# Designing a minibinder against a flavin reductase family protein

The binder covered a surface running from the target's N-terminal helix, across several strands and their connecting loops, to a glycine-rich loop ending in acidic residues. The target was a flavin reductase family protein and the binder a helical miniprotein of 92 residues. All structures and binding outcomes here were computed, and none was measured.

Target sequence: MVDPAEFRRCLGRFATGVTVVTTRSQDGGVLHAMTVNTLTSVSLNPPLVLFCASNQTRTLEIILESRVYAVNILSEEQKDLSDRFAGFGADEEDRFGGIDYTLALDSRCPIFPGCLGSLDCRLVDAYPGGDHQILVAEVVALSSTEGRPLLFYSSTYPRLE

Starting binder sequence: NRSPGTIAGIYRDPSKMRIVLEELRRQLRSDAEKLGDEEAARLAEEVSALLDVLNDSDEALAAAAAFVREHAMKVFLNPESLPGFLDSVARQ

Computed backbone of the complex, before any changes:
Amino acid sequence: MVDPAEFRRCLGRFATGVTVVTTRSQDGGVLHAMTVNTLTSVSLNPPLVLFCASNQTRTLEIILESRVYAVNILSEEQKDLSDRFAGFGADEEDRFGGIDYTLALDSRCPIFPGCLGSLDCRLVDAYPGGDHQILVAEVVALSSTEGRPLLFYSSTYPRLE
Amino acid sequence: NRSPGTIAGIYRDPSKMRIVLEELRRQLRSDAEKLGDEEAARLAEEVSALLDVLNDSDEALAAAAAFVREHAMKVFLNPESLPGFLDSVARQ
Repeated sequence: MVDPAEFRRCLGRFATGVTVVTTRSQDGGVLHAMTVNTLTSVSLNPPLVLFCASNQTRTLEIILESRVYAVNILSEEQKDLSDRFAGFGADEEDRFGGIDYTLALDSRCPIFPGCLGSLDCRLVDAYPGGDHQILVAEVVALSSTEGRPLLFYSSTYPRLE
Repeated sequence: NRSPGTIAGIYRDPSKMRIVLEELRRQLRSDAEKLGDEEAARLAEEVSALLDVLNDSDEALAAAAAFVREHAMKVFLNPESLPGFLDSVARQ
């Protein structure tokens, strides 16, 4: 049986970008987000992506009800957003308080200025994957710009040279 | 001002922060043993010190929150795993 610590170490060798996935309640009154590095492209036609969320996350609950999310691909200048939505905004009752954002055209999910890319998504379906859900979505709008990405490697945030 | 049932509420509730710190220490100790990770061993001892004073003052709770902010990601598979754990603690 694979040891969990060794599994984490081995997977940490796979460097990734970092995103914040945003959503909103069905009535739009509650905004939620989580930091994610499991973004994966799935298909070009139709344009599909996925990410994985732990079964107990509040953001997952909201996505399953609203059936929308947006992906914000972070720049190296946005580590504070990554920290905040990974659960480190300890003293913020309003998780979006003090944060600039706009709303995605179709989903109305938050988009953060300064991101290298954004994906406006409609949930296609959610699949069980052990202690996580796999959330496949169709990308209905997007934007991107050049810049230096926020990277995640072995639980650190290295910089590109 | 407290918000029971939210992640922010953990950082204002010593009993919930205790649950977070105890799990973090358990995982750090496992990493120290299984991987020979000396930094994990050092951090586990820091968690023990934080736990000893956690209920003594708001400053002690804030120090625990800062420790979690700085180090918790070390023992999770990826960023997605931490919010799930924190949400589960917040609901207790």

Each trial made one or two swaps in the parent, meaning the best design up to that point, and was compared with it.

## The rim of the site

Trial 1 combined S3G and D31R, and the predicted effect was negative. Binder Ser3 had only grazed target Glu93, whereas Asp31, in binder helix 2, had formed a salt bridge with target Arg8. The variant could not be placed reliably on the target. Facing one arginine with another was a plausible cause, though the glycine may have contributed.

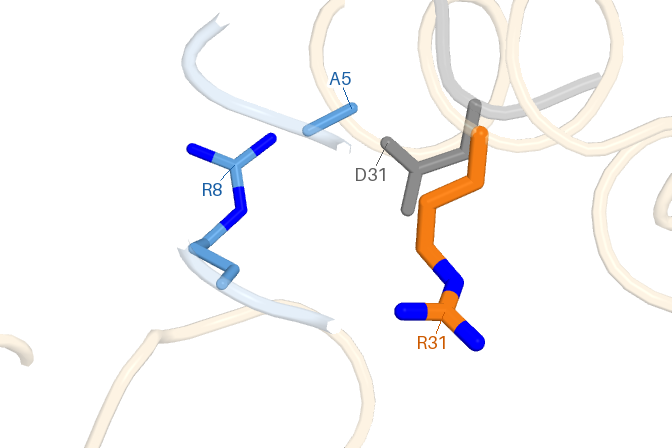
D31R near target Ala5 and Arg8, with the old side chain gray, the new one orange and the target's residues blue. Here and below, any dashes link polar atoms that lie close in one sampled model; the discussion ignores those that don't recur across predictions.

In trial 2, R12Y and K34Q left predicted affinity about the same. In binder helix 1, Arg12 had paired with target Glu93 and hydrogen-bonded to the Asp91 backbone, while tyrosine packed against target Ala90 and bonded to its backbone. Binder Gln34 still touched target Asp3 but lacked the lysine's salt bridge. Neither ion pair seemed essential, and the parent stayed.

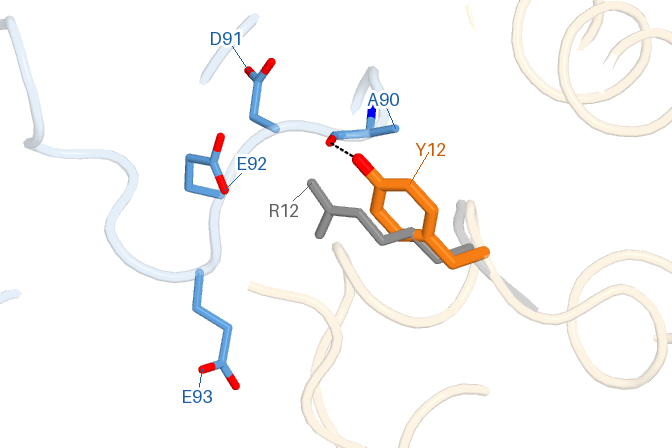
R12Y beside target Ala90, Asp91, Glu92 and Glu93.

Trial 3, with S3L and S81Q, made no real difference to the modelled interaction. Binder Leu3 found no lasting partner, and Gln81 in helix 5 rested against target His132, which serine had only brushed. Nearby, binder Glu80 lost its hydrogen bonds to target Asn37 and Thr38 but gained a backbone bond to Thr35. Gains and losses may have cancelled, and neither swap was kept.

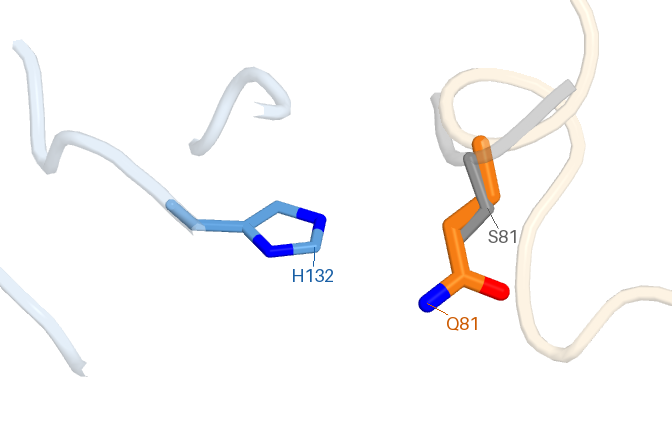
S81Q next to target His132.

Trial 4 tested L35D alone, which was expected to hurt. Binder Leu35 had lain against Ala5, Glu6 and Arg9 of the target's N-terminal helix, and with aspartate no dependable binding arrangement emerged. A short, charged side chain probably could not replace the leucine's cover over the nonpolar parts of those residues.

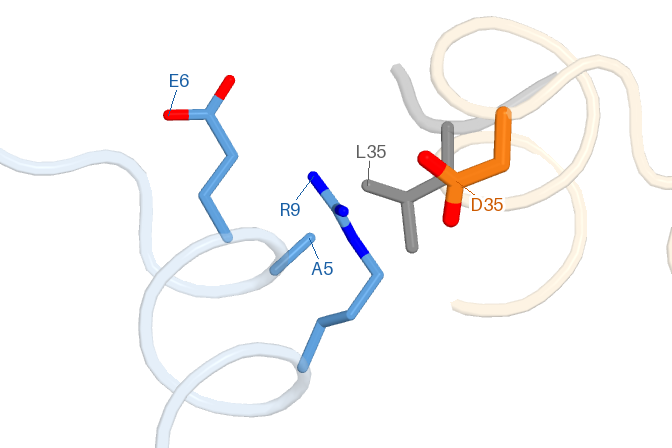
L35D facing target Ala5, Glu6 and Arg9.

With K34M and L35Y in trial 5, the modelled interaction got weaker. Methionine removed the charge that had paired with target Asp3, while tyrosine put a bulky ring with a polar tip against the same target helix. The complex was too uncertain to read new contacts from, so the blame could not be divided.

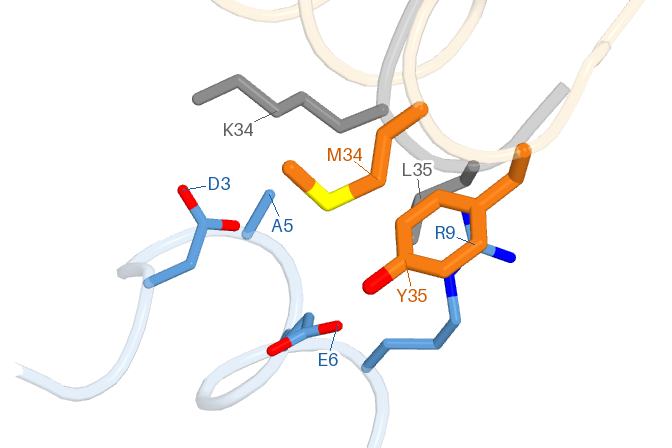
L35Y and K34M with target Asp3, Ala5, Glu6 and Arg9.

## Binder helix 5 and the contacts around it

Trial 6 introduced E80P and D87S, a pair expected to reduce affinity sharply. Binder Glu80 had nestled among target Met34, Val36, Asn37 and Thr38, hydrogen-bonding to the backbone of the last two and to the Thr38 side chain. Binder Asp87 had bonded to the backbone of target Arg58. Proline has no polar side chain and serine has little reach, so both anchors may have gone, although the model gave no reliable placement to confirm it.

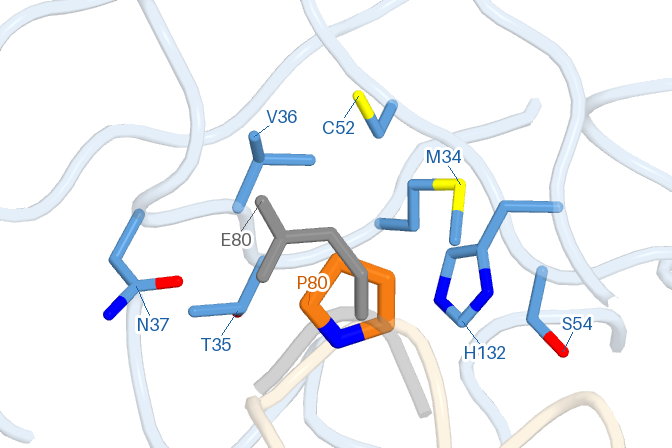
E80P among target Met34, Thr35, Val36, Asn37, Cys52, Ser54 and His132.

For trial 7, L35R with V68I, the predicted effect was negative. Val68, in binder helix 4, had hardly reached target Phe88, and isoleucine was a modest enlargement. Arginine at binder position 35 brought charge to the leucine's packing site, close to target Arg9. That seemed the likelier problem, but the binder's position was again unresolved.

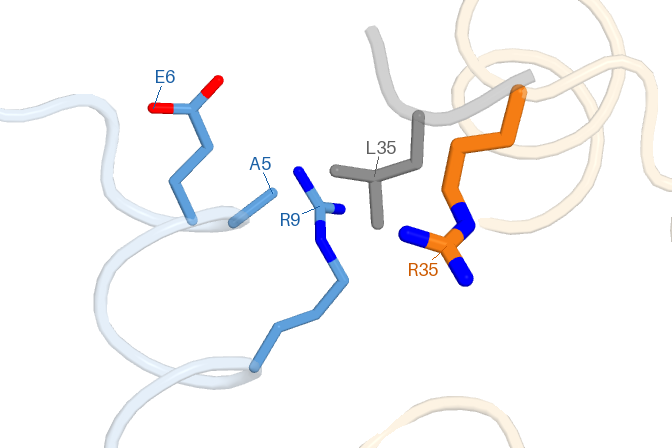
L35R opposite target Ala5, Glu6 and Arg9.

Trial 8 paired R2E with P79F, and the modelled interaction got much stronger. Pro79, at the start of binder helix 5, had touched target Thr35, Asn37 and Phe152. Phenylalanine kept those contacts, added Val36, Ala86 and Tyr157, and hydrogen-bonded to Asn37 through its backbone. The ring apparently filled a pocket that proline had left partly empty, and unlike proline it had a backbone NH to offer.

Binder Glu2 merely sat near the like-charged target Glu93, which made Phe79 the more plausible source of the gain, though it was not tested alone. Elsewhere, binder Tyr11 and Val68 settled against target Phe88. Both swaps passed into the new parent.

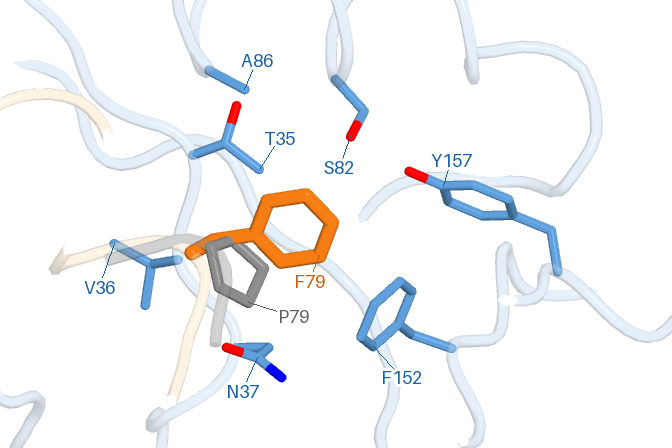
P79F surrounded by target Thr35, Val36, Asn37, Ser82, Ala86, Phe152 and Tyr157.

E2L and E80R, in trial 9, were expected to hurt badly. Binder Leu2 picked up contacts with target Val30 and Ile62. Arg80 touched target Thr38 and His132, with a backbone bond to the latter, but lost the glutamate's hydrogen bonds to Asn37 and Thr38. Backbone NH groups suit an acceptor such as a carboxylate, so a larger side chain that donates hydrogen bonds was probably a poor match.

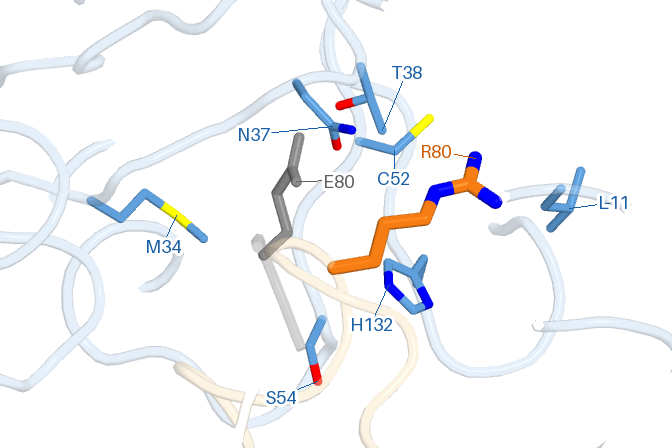
E80R with target Leu11, Met34, Asn37, Thr38, Cys52, Ser54 and His132.

Trial 10 brought in E80N and S81L, and the predicted effect was strongly negative. Binder Asn80 still hydrogen-bonded to target Asn37 and Thr38, and also to the Cys52 backbone, but it lost the Thr38 backbone bond and most of the glutamate's packing. Binder Leu81 gave up the bond that serine made to target His132 in this parent. A shorter, neutral acceptor seemed insufficient at position 80, although the leucine may have shared the blame.

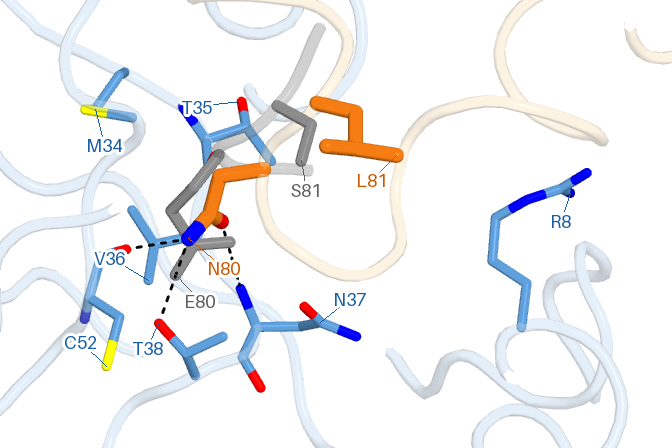
E80N and S81L near target Arg8, Met34, Thr35, Val36, Asn37, Thr38 and Cys52.

After K34M and E80M in trial 11, the modelled interaction was far weaker. Binder Met34 touched target Asp3 without a salt bridge. Met80, similar in length to glutamate but nonpolar, contacted target His132 and made none of the bonds to Asn37 or Thr38. Since losing the Asp3 bridge had been tolerated in trial 2, the missing carboxylate was the stronger suspect.

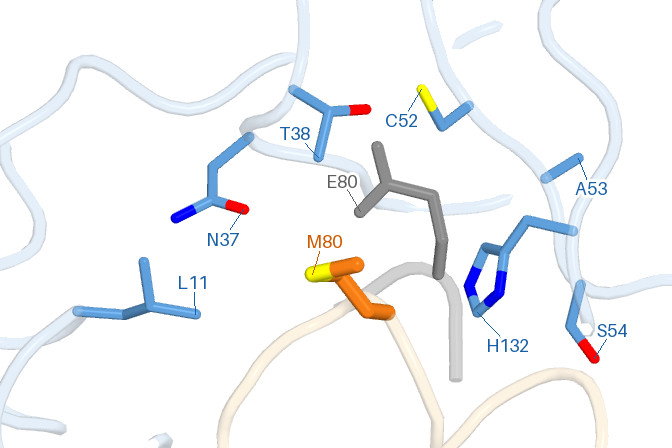
E80M with target Leu11, Asn37, Thr38, Cys52, Ala53, Ser54 and His132.

## The target's N-terminal helix and the edges of the pocket

Trial 12 combined L35Y and V68F, which were expected to reduce affinity. Binder Tyr35 kept the leucine's partners and added a hydrogen bond to the backbone of target Glu6, while Phe68 met target Phe88 as valine had. The local contacts did not explain the decline. However, binder Phe79 lost touch with target Val36 and Ala86, so the extra bulk may have shifted its seating.

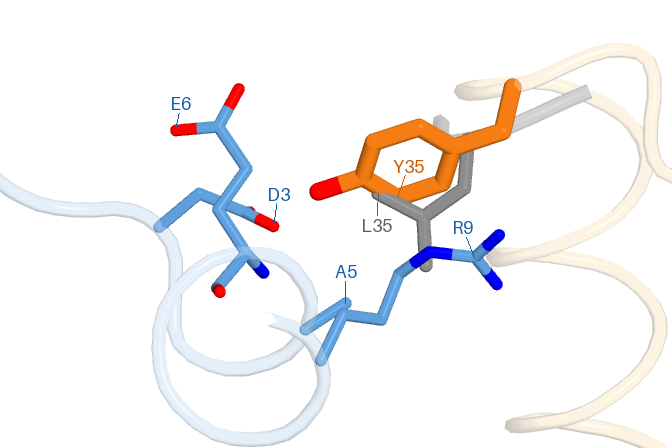
L35Y beside target Asp3, Ala5, Glu6 and Arg9.

The predicted effect of A72S and N78S, in trial 13, was negative. Binder position 72 only skimmed target Phe88 before and after. Asn78, in the binder loop leading into helix 5, had packed against target Thr38 and hydrogen-bonded to His132, and the shorter serine did neither. That may have loosened the neighbouring Phe79, which lost its contact with target Val36.

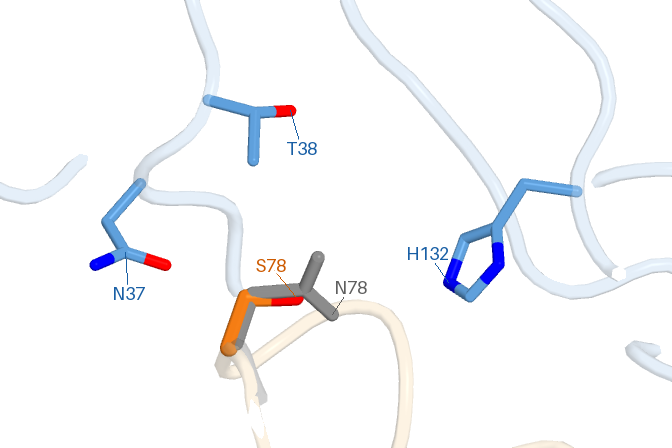
N78S near target Asn37, Thr38 and His132.

Trial 14 made the single swap D87E, which was expected to enhance affinity. In this parent, Asp87 of binder helix 5 made only glancing contact with target Gln56, Thr57 and Arg58. Glutamate packed against Thr57 and hydrogen-bonded to the Arg58 backbone, restoring contacts seen in the starting design. The charge was unchanged, so the extra methylene probably supplied the necessary reach. This design became the parent.

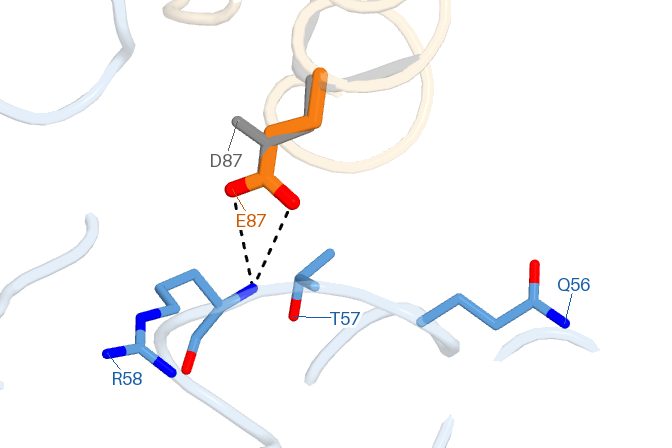
D87E alongside target Gln56, Thr57 and Arg58.

L35I, in trial 15, was expected neither to help nor to hurt. Isoleucine covered target Ala5, Glu6 and Arg9 just as leucine had, suggesting that this patch was indifferent to where the side chain branched. The parent kept its leucine.

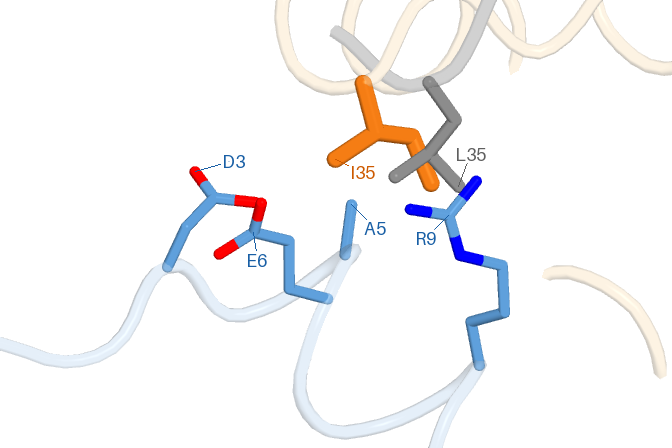
L35I with target Asp3, Ala5, Glu6 and Arg9.

Trial 16 joined L35F to P83R, and the modelled interaction got stronger. Binder Phe35 covered the same target residues as leucine. In helix 5, Arg83 kept the proline's contacts with target Met34 and Thr57 and added hydrogen bonds to the backbones of Ala33 and Phe85. Arginine is well suited to reaching backbone carbonyls, which may have outweighed the nearby positive charge of target Arg95.

Salt bridges also appeared from binder Asp31 and Asp37 to target Arg9, and from binder Arg69 to target Asp83, while binder Asn78 lost its bond to target His132. Neither swap could be credited alone, and both were carried forward.

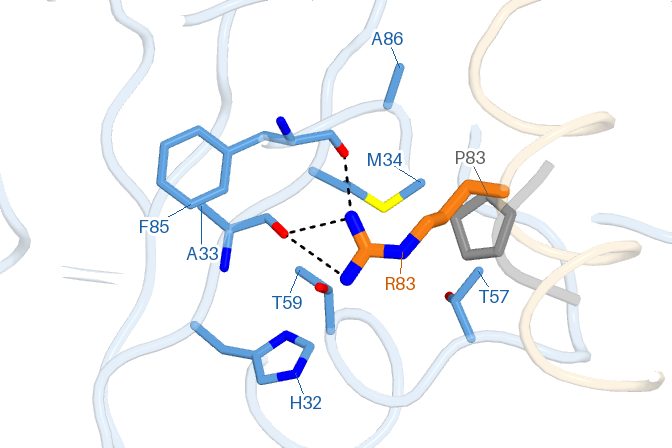
P83R among target His32, Ala33, Met34, Thr57, Thr59, Phe85 and Ala86.

## Binder helix 1 and the glycine-rich loop

In trial 17, A8L and Y11L were expected to hurt. Binder Tyr11 had lain along target Gly87, Phe88, Gly89 and Ala90, hydrogen-bonding to the Gly87 backbone, whereas leucine scarcely reached Gly89. Binder Ala8 had fitted against target Ala90 and Glu92, but the larger leucine made only fleeting contacts. Together the swaps seemed to loosen helix 1 from this loop, and they were dropped.

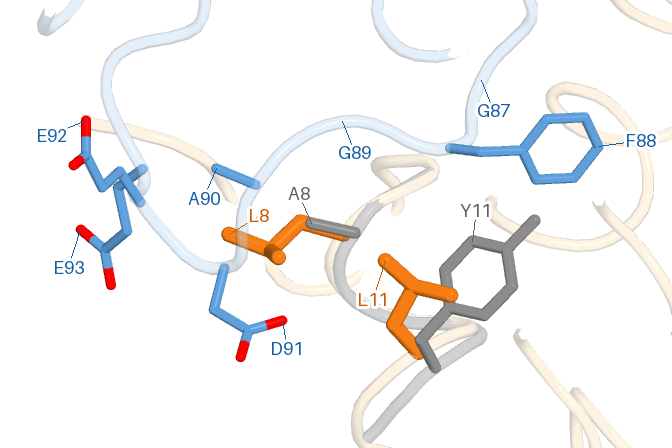
Y11L and A8L along target Gly87, Phe88, Gly89, Ala90, Asp91, Glu92 and Glu93.

## The whole interface

The best design came from trial 16 and carried R2E, L35F, P79F, P83R and D87E. Its interface was modelled with confidence, and its predicted binding was far stronger than that of the starting design.

Final binder sequence: NESPGTIAGIYRDPSKMRIVLEELRRQLRSDAEKFGDEEAARLAEEVSALLDVLNDSDEALAAAAAFVREHAMKVFLNFESLRGFLESVARQ

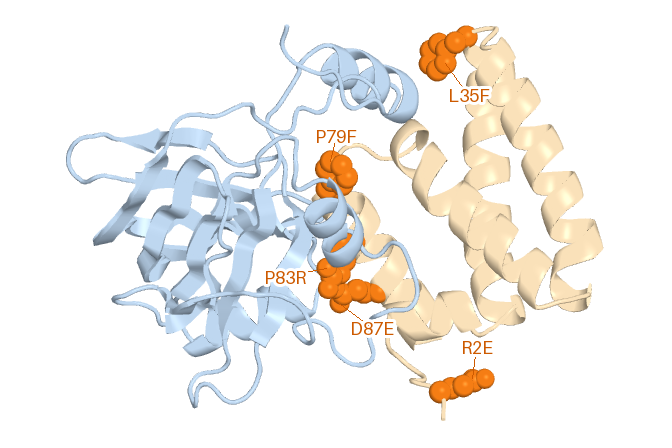
The final complex, with the target pale blue, the binder pale orange and the side chains that differ from the start as orange spheres.

The predictions favored an interface centred on binder helix 5. Position 79 did best with phenylalanine, in the pocket lined by target Val18, Thr35, Asn37, Ala86, Phe152 and Tyr157. Binder position 80 favored glutamate facing target Asn37 and Thr38, and every design with proline, arginine, asparagine or methionine there fared much worse, though each carried a second swap. Further along, the models favored long polar side chains that reached the target's backbone: arginine at 83 and glutamate at 87.

Around that centre, they favored leucine, isoleucine or phenylalanine at binder position 35, aspartate at 31 facing the target's arginines, and asparagine at 78. Against the glycine-rich loop they preferred a small residue at binder position 8 together with tyrosine at 11, while the salt bridges from positions 12 and 34 looked negotiable. The choices to avoid, on these predictions, were charge or tyrosine at binder position 35, a positive charge at 31 and, above all, losing the carboxylate at 80.